# Side-chain changes in a minibinder against an Edwardsiella lysozyme inhibitor

The target was the inhibitor of vertebrate lysozyme from Edwardsiella. Its site consisted largely of loops, bordered by strand and helical residues, and offered both polar and hydrophobic surfaces.

Target sequence: MVKIICGACFSLMMLYGVPAQADEAMAPSLAQVMAQTDYQSVWRQTVQGEQGLPAWVRSGQGTSAPPQTLSWQGKDYLVGSVCQPHNCGNQQLFVVFSADRRHAWGLRVMLPDSEAAMLHPSRYARFQWLGKPDKTIQALLMHQVEGQPDWQ

Starting binder, a helical protein of 77 residues: NLYRELRRRLQNYPVISFMGLQILRFIMNRAGPEQEQEIEELIQIFQQRMDQMTPEQQQEFRDLVESYREEVRRRRQ

In silico complex, binder last:
């Protein structure tokens, strides 16, 4: 199950049949997924003990695209990101859910508002890990961050 | 430098990159009269790609453009 879900594929999905086409053509954003009861509960538990998190991070509510299912080291995960409205380049949250929705992890990516950081984000980014991810999940999350256009 | 970089990113990616609106905002806040034509060209590129933005990003873009053009108009008075 690999044709997941890129922005370009979104337009093609609108050509599919009508009865369920709204669900197929208009997949919910990560923020909408995170508002659903099961996802909301596990995310709240994940960040419960974290101090000083902004409200949009605690709720997972921000600018987002639909998340993707990703097979990583033999397991399936739901992966995506949300960012702070009006500040998406500088304040991002990457999120991973286990397939059974019993575990969630996150990575905040924070950039200073400067020309240098805009040109070379990897040099200036600060990170905050959420949910105490192990090395496997940390690698998954960093893979998402480093796959962004012009990260280097 | 940022003008060239933003234009390059918009040419290379089918969707607005994670920093596109951030760079545009940064440029607009620093622009003088000499950059007005270049910024209007960038605005046209974003407008042509409006369907590739989320509704929240579309509204942010409209607000940016409105504020920028009001500033340019005020400067010309």
């Amino acid at each position: 199950m690999v044709k997941i879900i890129c922005g370009a594929c979104f337009s093609l999905m609108m050509l599919y049949g009508v009865p369920a086409q709204a669900d197929e053509a208009m997949a919910p954003s990560l923020a909408q997924v995170m508002a659903q009861t099961d996802y909301q509960s596990v995310w709240r538990q994940t960040v419960q003990g974290e101090q000083g998190l902004p409200a949009w991070v605690r709720s997972g509510q921000g600018t987002s695209a639909p998340p993707q299912t990703l097979s990583w080291q033999g397991k399936d995960y739901l992966v995506g990101s949300v960012c702070q409205p009006h500040n998406c380049g500088n304040q991002q949250l990457f999120v991973v859910f286990s397939a059974d929705r019993r575990h969630a992890w996150g990575l905040r990516v924070m950039l200073p508002d400067s020309e240098a950081a805009m040109l070379h984000p990897s040099r200036y980014a600060r990170f905050q890990w959420l949910g105490k991810p192990d090395k496997t999940i940390q690698a998954l999350l960093m893979h998402q961050v480093e796959g962004q256009p012009d990260w280097q | 430098n940022l003008y060239r970089e933003l234009r390059r990113r918009l040419q290379n990616y089918p969707v607005i990159s994670f920093m596109g609106l951030q760079i545009l905002r940064f440029i607009m806040n620093r622009a003088g009269p000499e950059q007005e034509q270049e910024i209007e060209e960038l605005i046209q590129i974003f407008q042509q790609r409006m369907d590739q933005m989320t509704p929240e990003q579309q509204q942010e873009f409209r607000d940016l453009v409105e504020s920028y053009r009001e500033e340019v108009r005020r400067r010309r008075q």

All structures and all shifts in binding described here were computed, not measured. Each mutant carried one change in the binder and was compared with the baseline, the best design up to that point.

## 1. p.Gln22Arg

For p.Gln22Arg, the predicted call was: better. In binder helix 2, glutamine had hydrogen-bonded to target Asn87 and the Gly89 backbone. In a shifted pose, arginine reached target Leu111 and Met118 and hydrogen-bonded to Asn90 and the backbones of Pro112 and Ala117. Its length and multiple donors probably suited these backbone carbonyls. Although binder Arg9 lost its salt bridge to target Asp150, this mutant became the baseline.

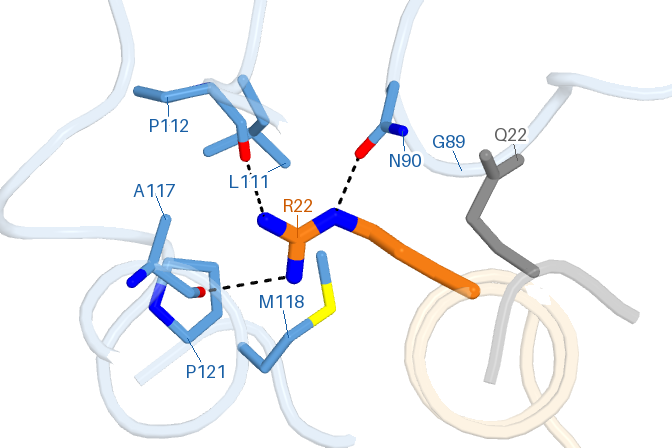
The p.Gln22Arg change, with the old side chain gray, the new one orange, and target residues including Asn90, Pro112 and Ala117 blue. Dashes in these pictures mark polar contacts in a single prediction; the text goes by what most predictions agree on, which may be fewer bonds.

## 2. p.Met19Lys

Under p.Met19Lys, predicted binding was far worse. Methionine, in helix 2, had nestled against target Gly89, Leu111, Pro121, Asp150 and Trp151. The mutant could not be placed reliably, perhaps because this largely nonpolar surface accommodated a charge poorly.

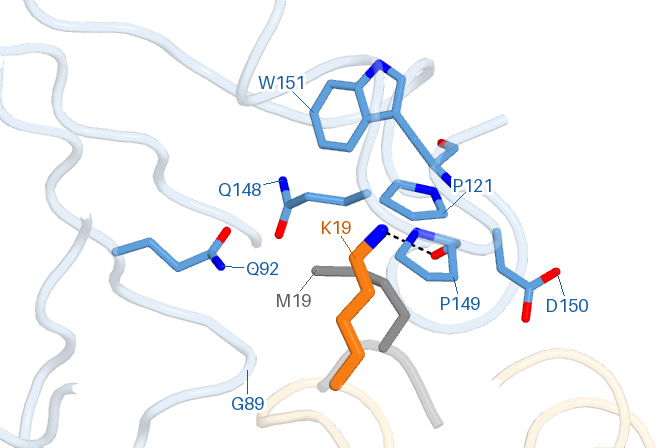
The p.Met19Lys change near target Pro121, Asp150 and Trp151.

## 3. p.Arg25Pro

With p.Arg25Pro, the modelled association seemed to deteriorate sharply. Arginine, in helix 2, had formed a salt bridge with target Asp113 and hydrogen bonds to Asn87 and the His86 backbone. Proline made no lasting contact, and the binder shifted. It may also have strained the helix.

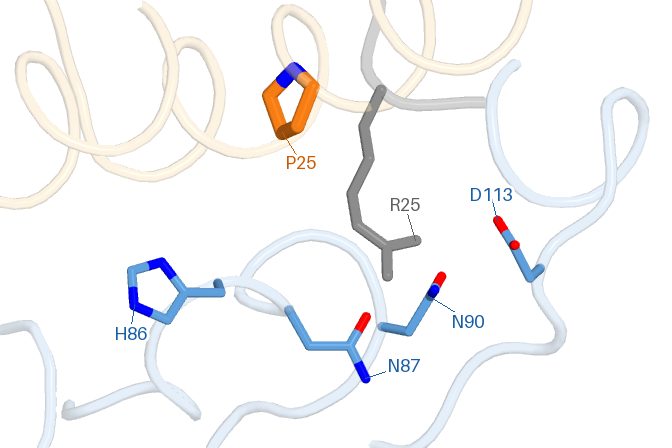
The p.Arg25Pro change beside target His86, Asn87 and Asp113.

## 4. p.Arg30His

For p.Arg30His, the computed call was: no appreciable difference. Histidine gave up the salt bridge and backbone hydrogen bond that this helix 2 arginine had made with target Asp113. Those interactions apparently contributed little, but the baseline kept Arg30.

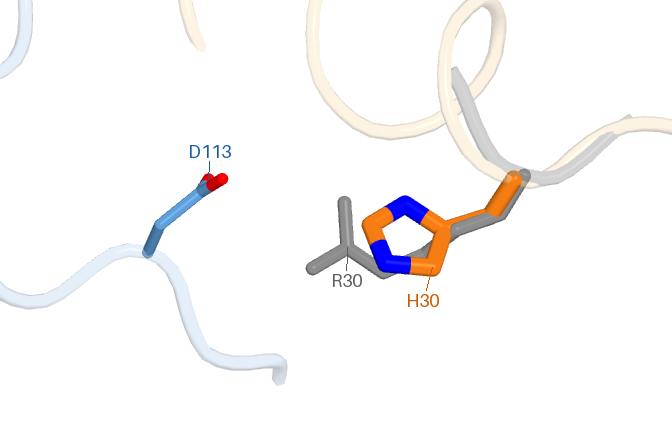
The p.Arg30His change with target Asp113.

## 5. p.Met19Ile

Under p.Met19Ile, binding was predicted to be much worse. No dependable pose emerged to compare with methionine's fit against target Leu111, Pro121 and Trp151. Since isoleucine is also hydrophobic, the position probably required methionine's reach and unbranched flexibility as well.

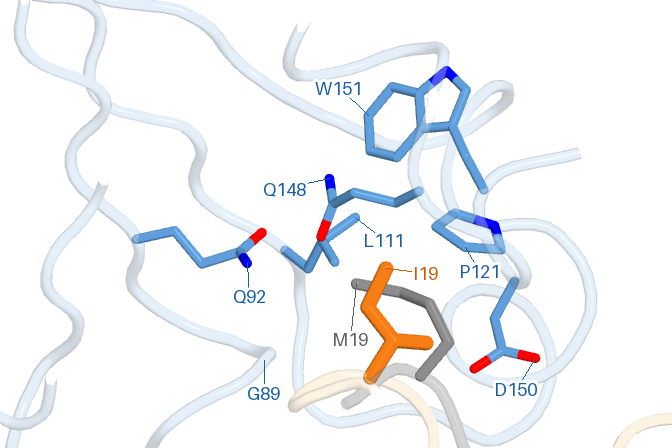
The p.Met19Ile change near target Leu111, Pro121 and Trp151.

## 6. p.Arg25Val

With p.Arg25Val, the predicted association seemed to weaken greatly. Valine retained none of arginine's links to target His86, Asn87 and Asp113, and binder Arg22 lost its hydrogen bond to the target Pro112 backbone. Missing polar contacts could therefore explain much of the proline result too.

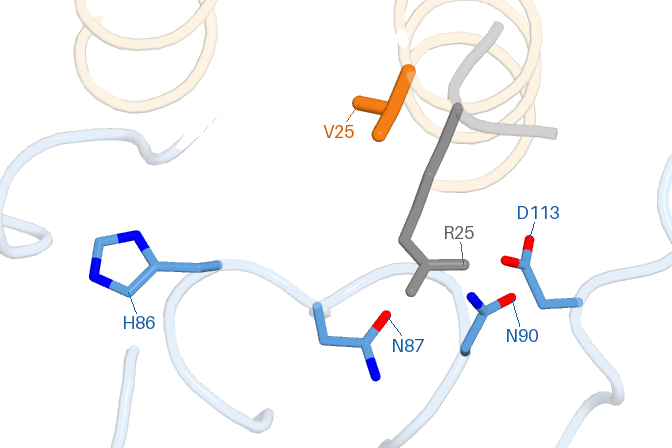
The p.Arg25Val change beside target His86, Asn87 and Asp113.

## 7. p.Arg22Phe

For p.Arg22Phe, the predicted call was: far worse. The ring lay against target Gly89, Asn90 and Met118 but could not reproduce arginine's hydrogen bonds. The pose moved, and binder Met19 parted from target Leu111 and Pro121. Bulk alone appeared insufficient.

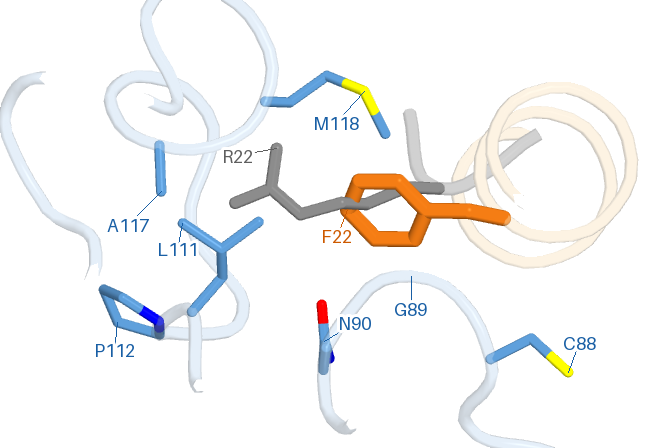
The p.Arg22Phe change among target Gly89, Asn90 and Met118.

## 8. p.Arg25His

Under p.Arg25His, computed binding was worse. Histidine only grazed target His86, leaving arginine's bonds to Asn87 and Asp113 unreplaced, probably because it is shorter and mostly uncharged. A new hydrogen bond from binder Asp63 to target His86 may have made the loss milder than with proline or valine.

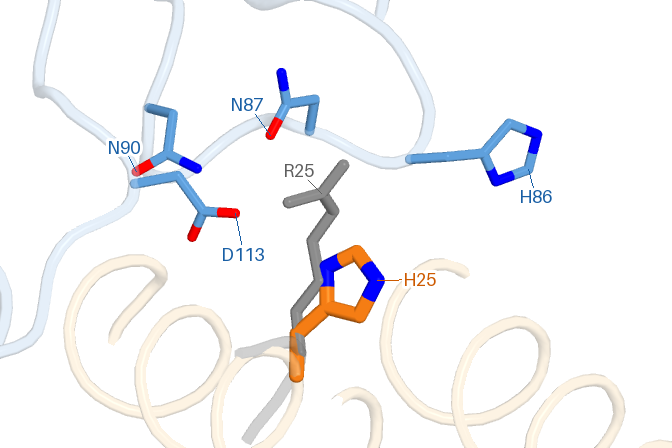
The p.Arg25His change near target His86, Asn87 and Asp113.

## 9. p.Glu56Met

With p.Glu56Met, the modelled association seemed to improve. Glutamate, in helix 4, had touched target Ser64 and Ala65; methionine kept these and extended to Thr63, Ser81 and Val82. A flexible, nonpolar chain plausibly suited this uncharged patch better than a carboxylate did. Binder Arg9 also regained its salt bridge with target Asp150. The change joined Arg22 in the baseline.

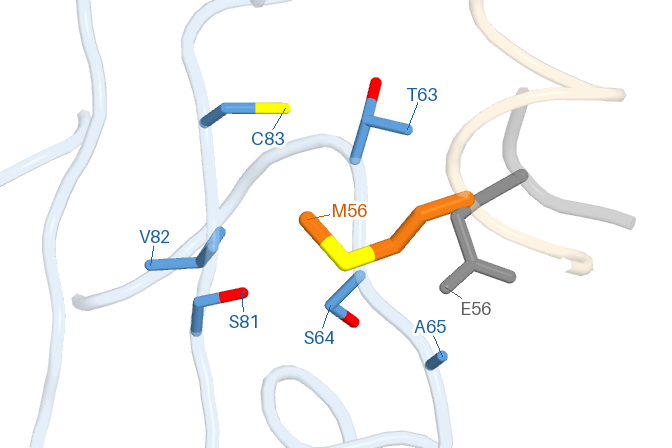
The p.Glu56Met change with target Thr63, Ser64, Ala65, Ser81 and Val82.

## 10. p.Phe26Ile

For p.Phe26Ile, the computed call was: far worse. Phenylalanine, in helix 2, had covered target Asp113, Ser114, Glu115 and Met118. Isoleucine found no stable partner, the pose shifted, and binder Leu2 left target Glu115, Met118 and Leu119. The broad ring may have helped to orient the binder.

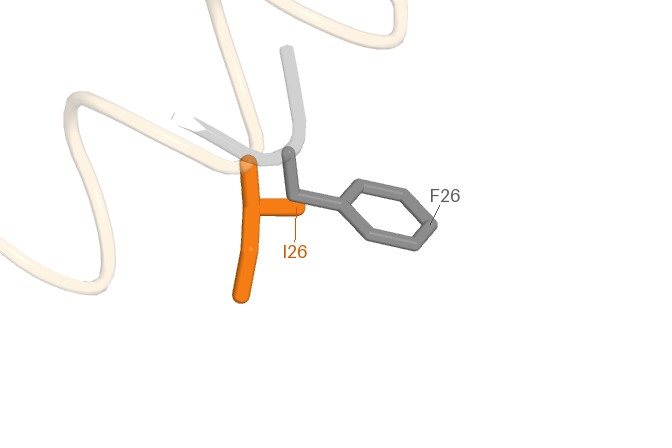
The p.Phe26Ile change, with the old binder overlaid on the new pose and no target residue close enough to draw.

## 11. p.Phe26Asp

Under p.Phe26Asp, predicted binding was worse. Again the ring's contacts vanished, the pose moved and binder Leu2 lost its packing. Repulsion from target Asp113 and Glu115 may have contributed, but the contacts did not explain why aspartate cost less than isoleucine.

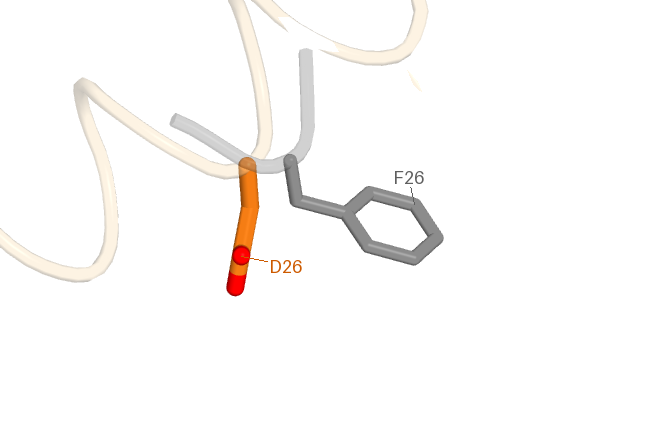
The p.Phe26Asp change, with the old binder superimposed on the new pose and no target residue within drawing range.

## 12. p.Ser67Asp

With p.Ser67Asp, the predicted association seemed to strengthen. Serine, in helix 4, had hydrogen-bonded to target His86. Aspartate preserved that bond and also rested against the histidine, whose imidazole may have preferred a carboxylate partner. Binder Glu60 gained packing with target Asn87, while binder Asp63 lost a backbone hydrogen bond to target His86. Asp67 was carried forward.

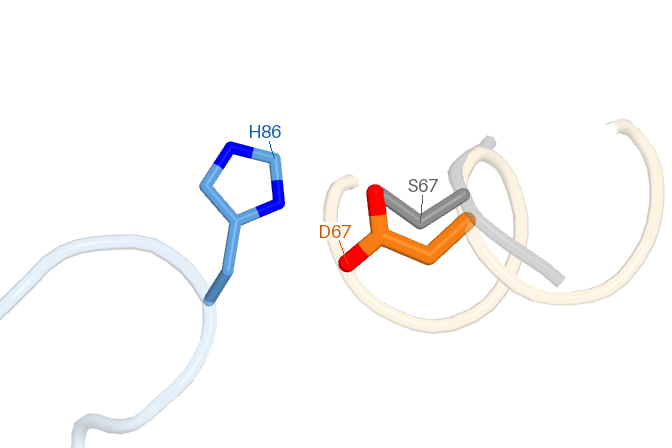
The p.Ser67Asp change beside target His86.

## 13. p.Phe26Gln

For p.Phe26Gln, the modelled call was: much worse. Glutamine still touched target Met118 but no longer covered Asp113, Ser114 or Glu115. With aliphatic, acidic and neutral polar replacements all disfavored, a flat aromatic surface was the likely requirement.

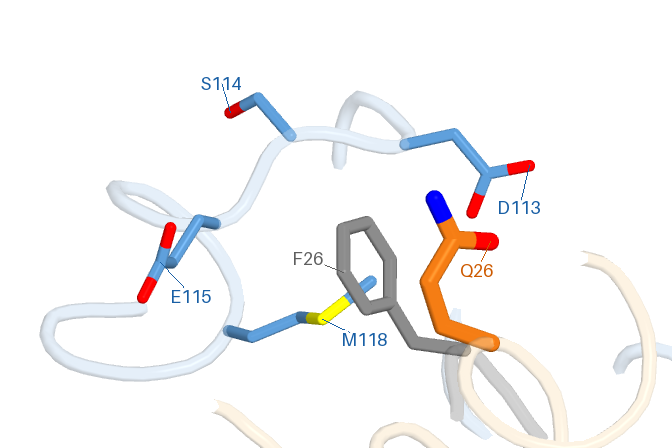
The p.Phe26Gln change with target Asp113, Ser114, Glu115 and Met118.

## 14. p.Met19Lys

Under p.Met19Lys, now made in the baseline containing Met56 and Asp67, binding was predicted to be worse. This time lysine could be placed, touching target Leu119 and Asp150 and hydrogen-bonding to the Leu119 backbone. These contacts apparently did not compensate for losing methionine's packing against target Leu111, Pro121 and Trp151.

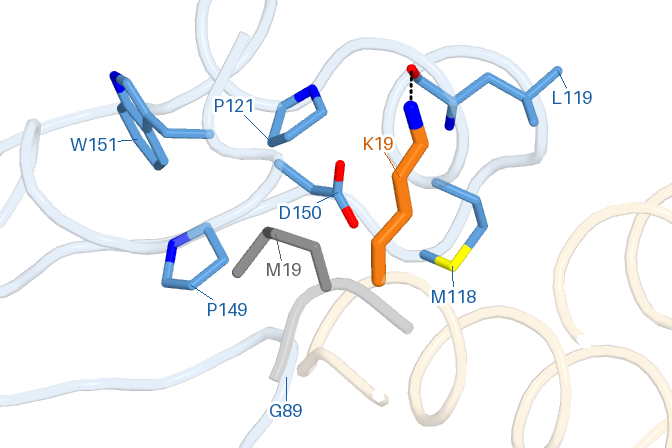
The p.Met19Lys change near target Leu119, Pro121, Asp150 and Trp151.

## 15. p.Glu60Asp

With p.Glu60Asp, the computed association seemed to hold. Glutamate, in helix 4, had hydrogen-bonded to the backbones of target His86, Asn87 and Cys88, whereas the shorter aspartate reached only Cys88. That bond may have sufficed, or new packing of binder Phe18 against target Gly89 may have compensated. The baseline retained Glu60.

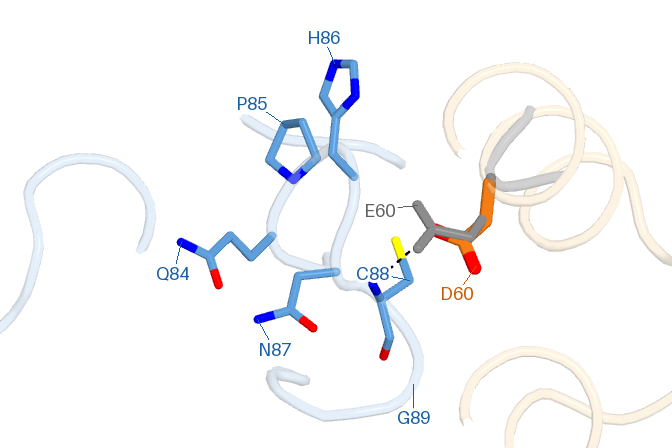
The p.Glu60Asp change beside target His86, Asn87 and Cys88.

## 16. p.Arg22Val

For p.Arg22Val, the predicted call was: far worse. Valine touched target Gly89, Asn90 and Met118 but lost Leu111 and the hydrogen bonds to Asn90, Pro112 and Ala117. Small and large hydrophobic residues thus fared similarly, suggesting that arginine's long reach and polar tip mattered.

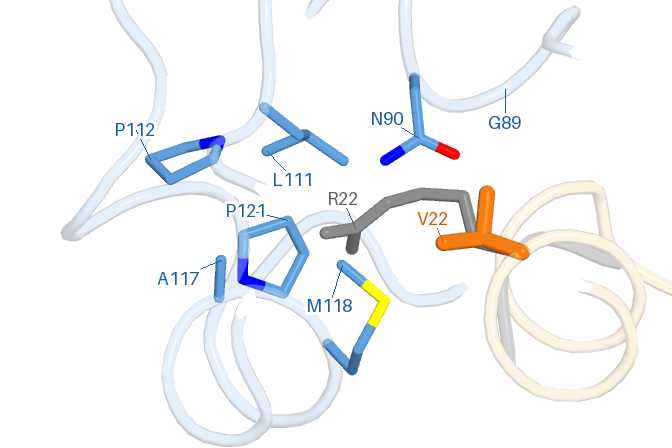
The p.Arg22Val change among target Asn90, Leu111, Pro112 and Ala117.

## The resulting design

The best design combined p.Gln22Arg, p.Glu56Met and p.Ser67Asp. It was predicted to bind far better than the starting binder, and its interface was modelled with confidence.

Final sequence: NLYRELRRRLQNYPVISFMGLRILRFIMNRAGPEQEQEIEELIQIFQQRMDQMTPMQQQEFRDLVEDYREEVRRRRQ

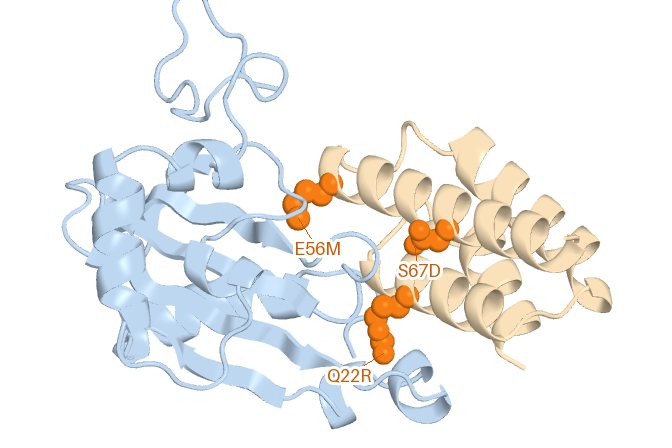
The final complex, with the target pale blue, the binder pale orange and the side chains that differ from the start as orange spheres.

## What the predictions favored

Binder helix 2 carried the most sensitive positions tested. The predictions favored flexible, nonpolar methionine at 19, against target Leu111, Pro121 and Trp151, and an aromatic ring at 26, across target Asp113 to Glu115 and Met118. They favored arginine at 22, bonding to target Asn90 and nearby backbone, and at 25, linking the target's His86 loop with Asp113.

On binder helix 4, the preferred residues were methionine at 56, for the uncharged patch around target Ala65 and Val82, and aspartate at 67, beside target His86. Histidine at binder position 30 and aspartate at 60 were tolerated, so not every modelled polar contact was essential. The changes to avoid, by these predictions, were lysine or a branched chain at 19, replacement of either arginine at 22 or 25 with a shorter or nonpolar residue, and removal of the ring at 26.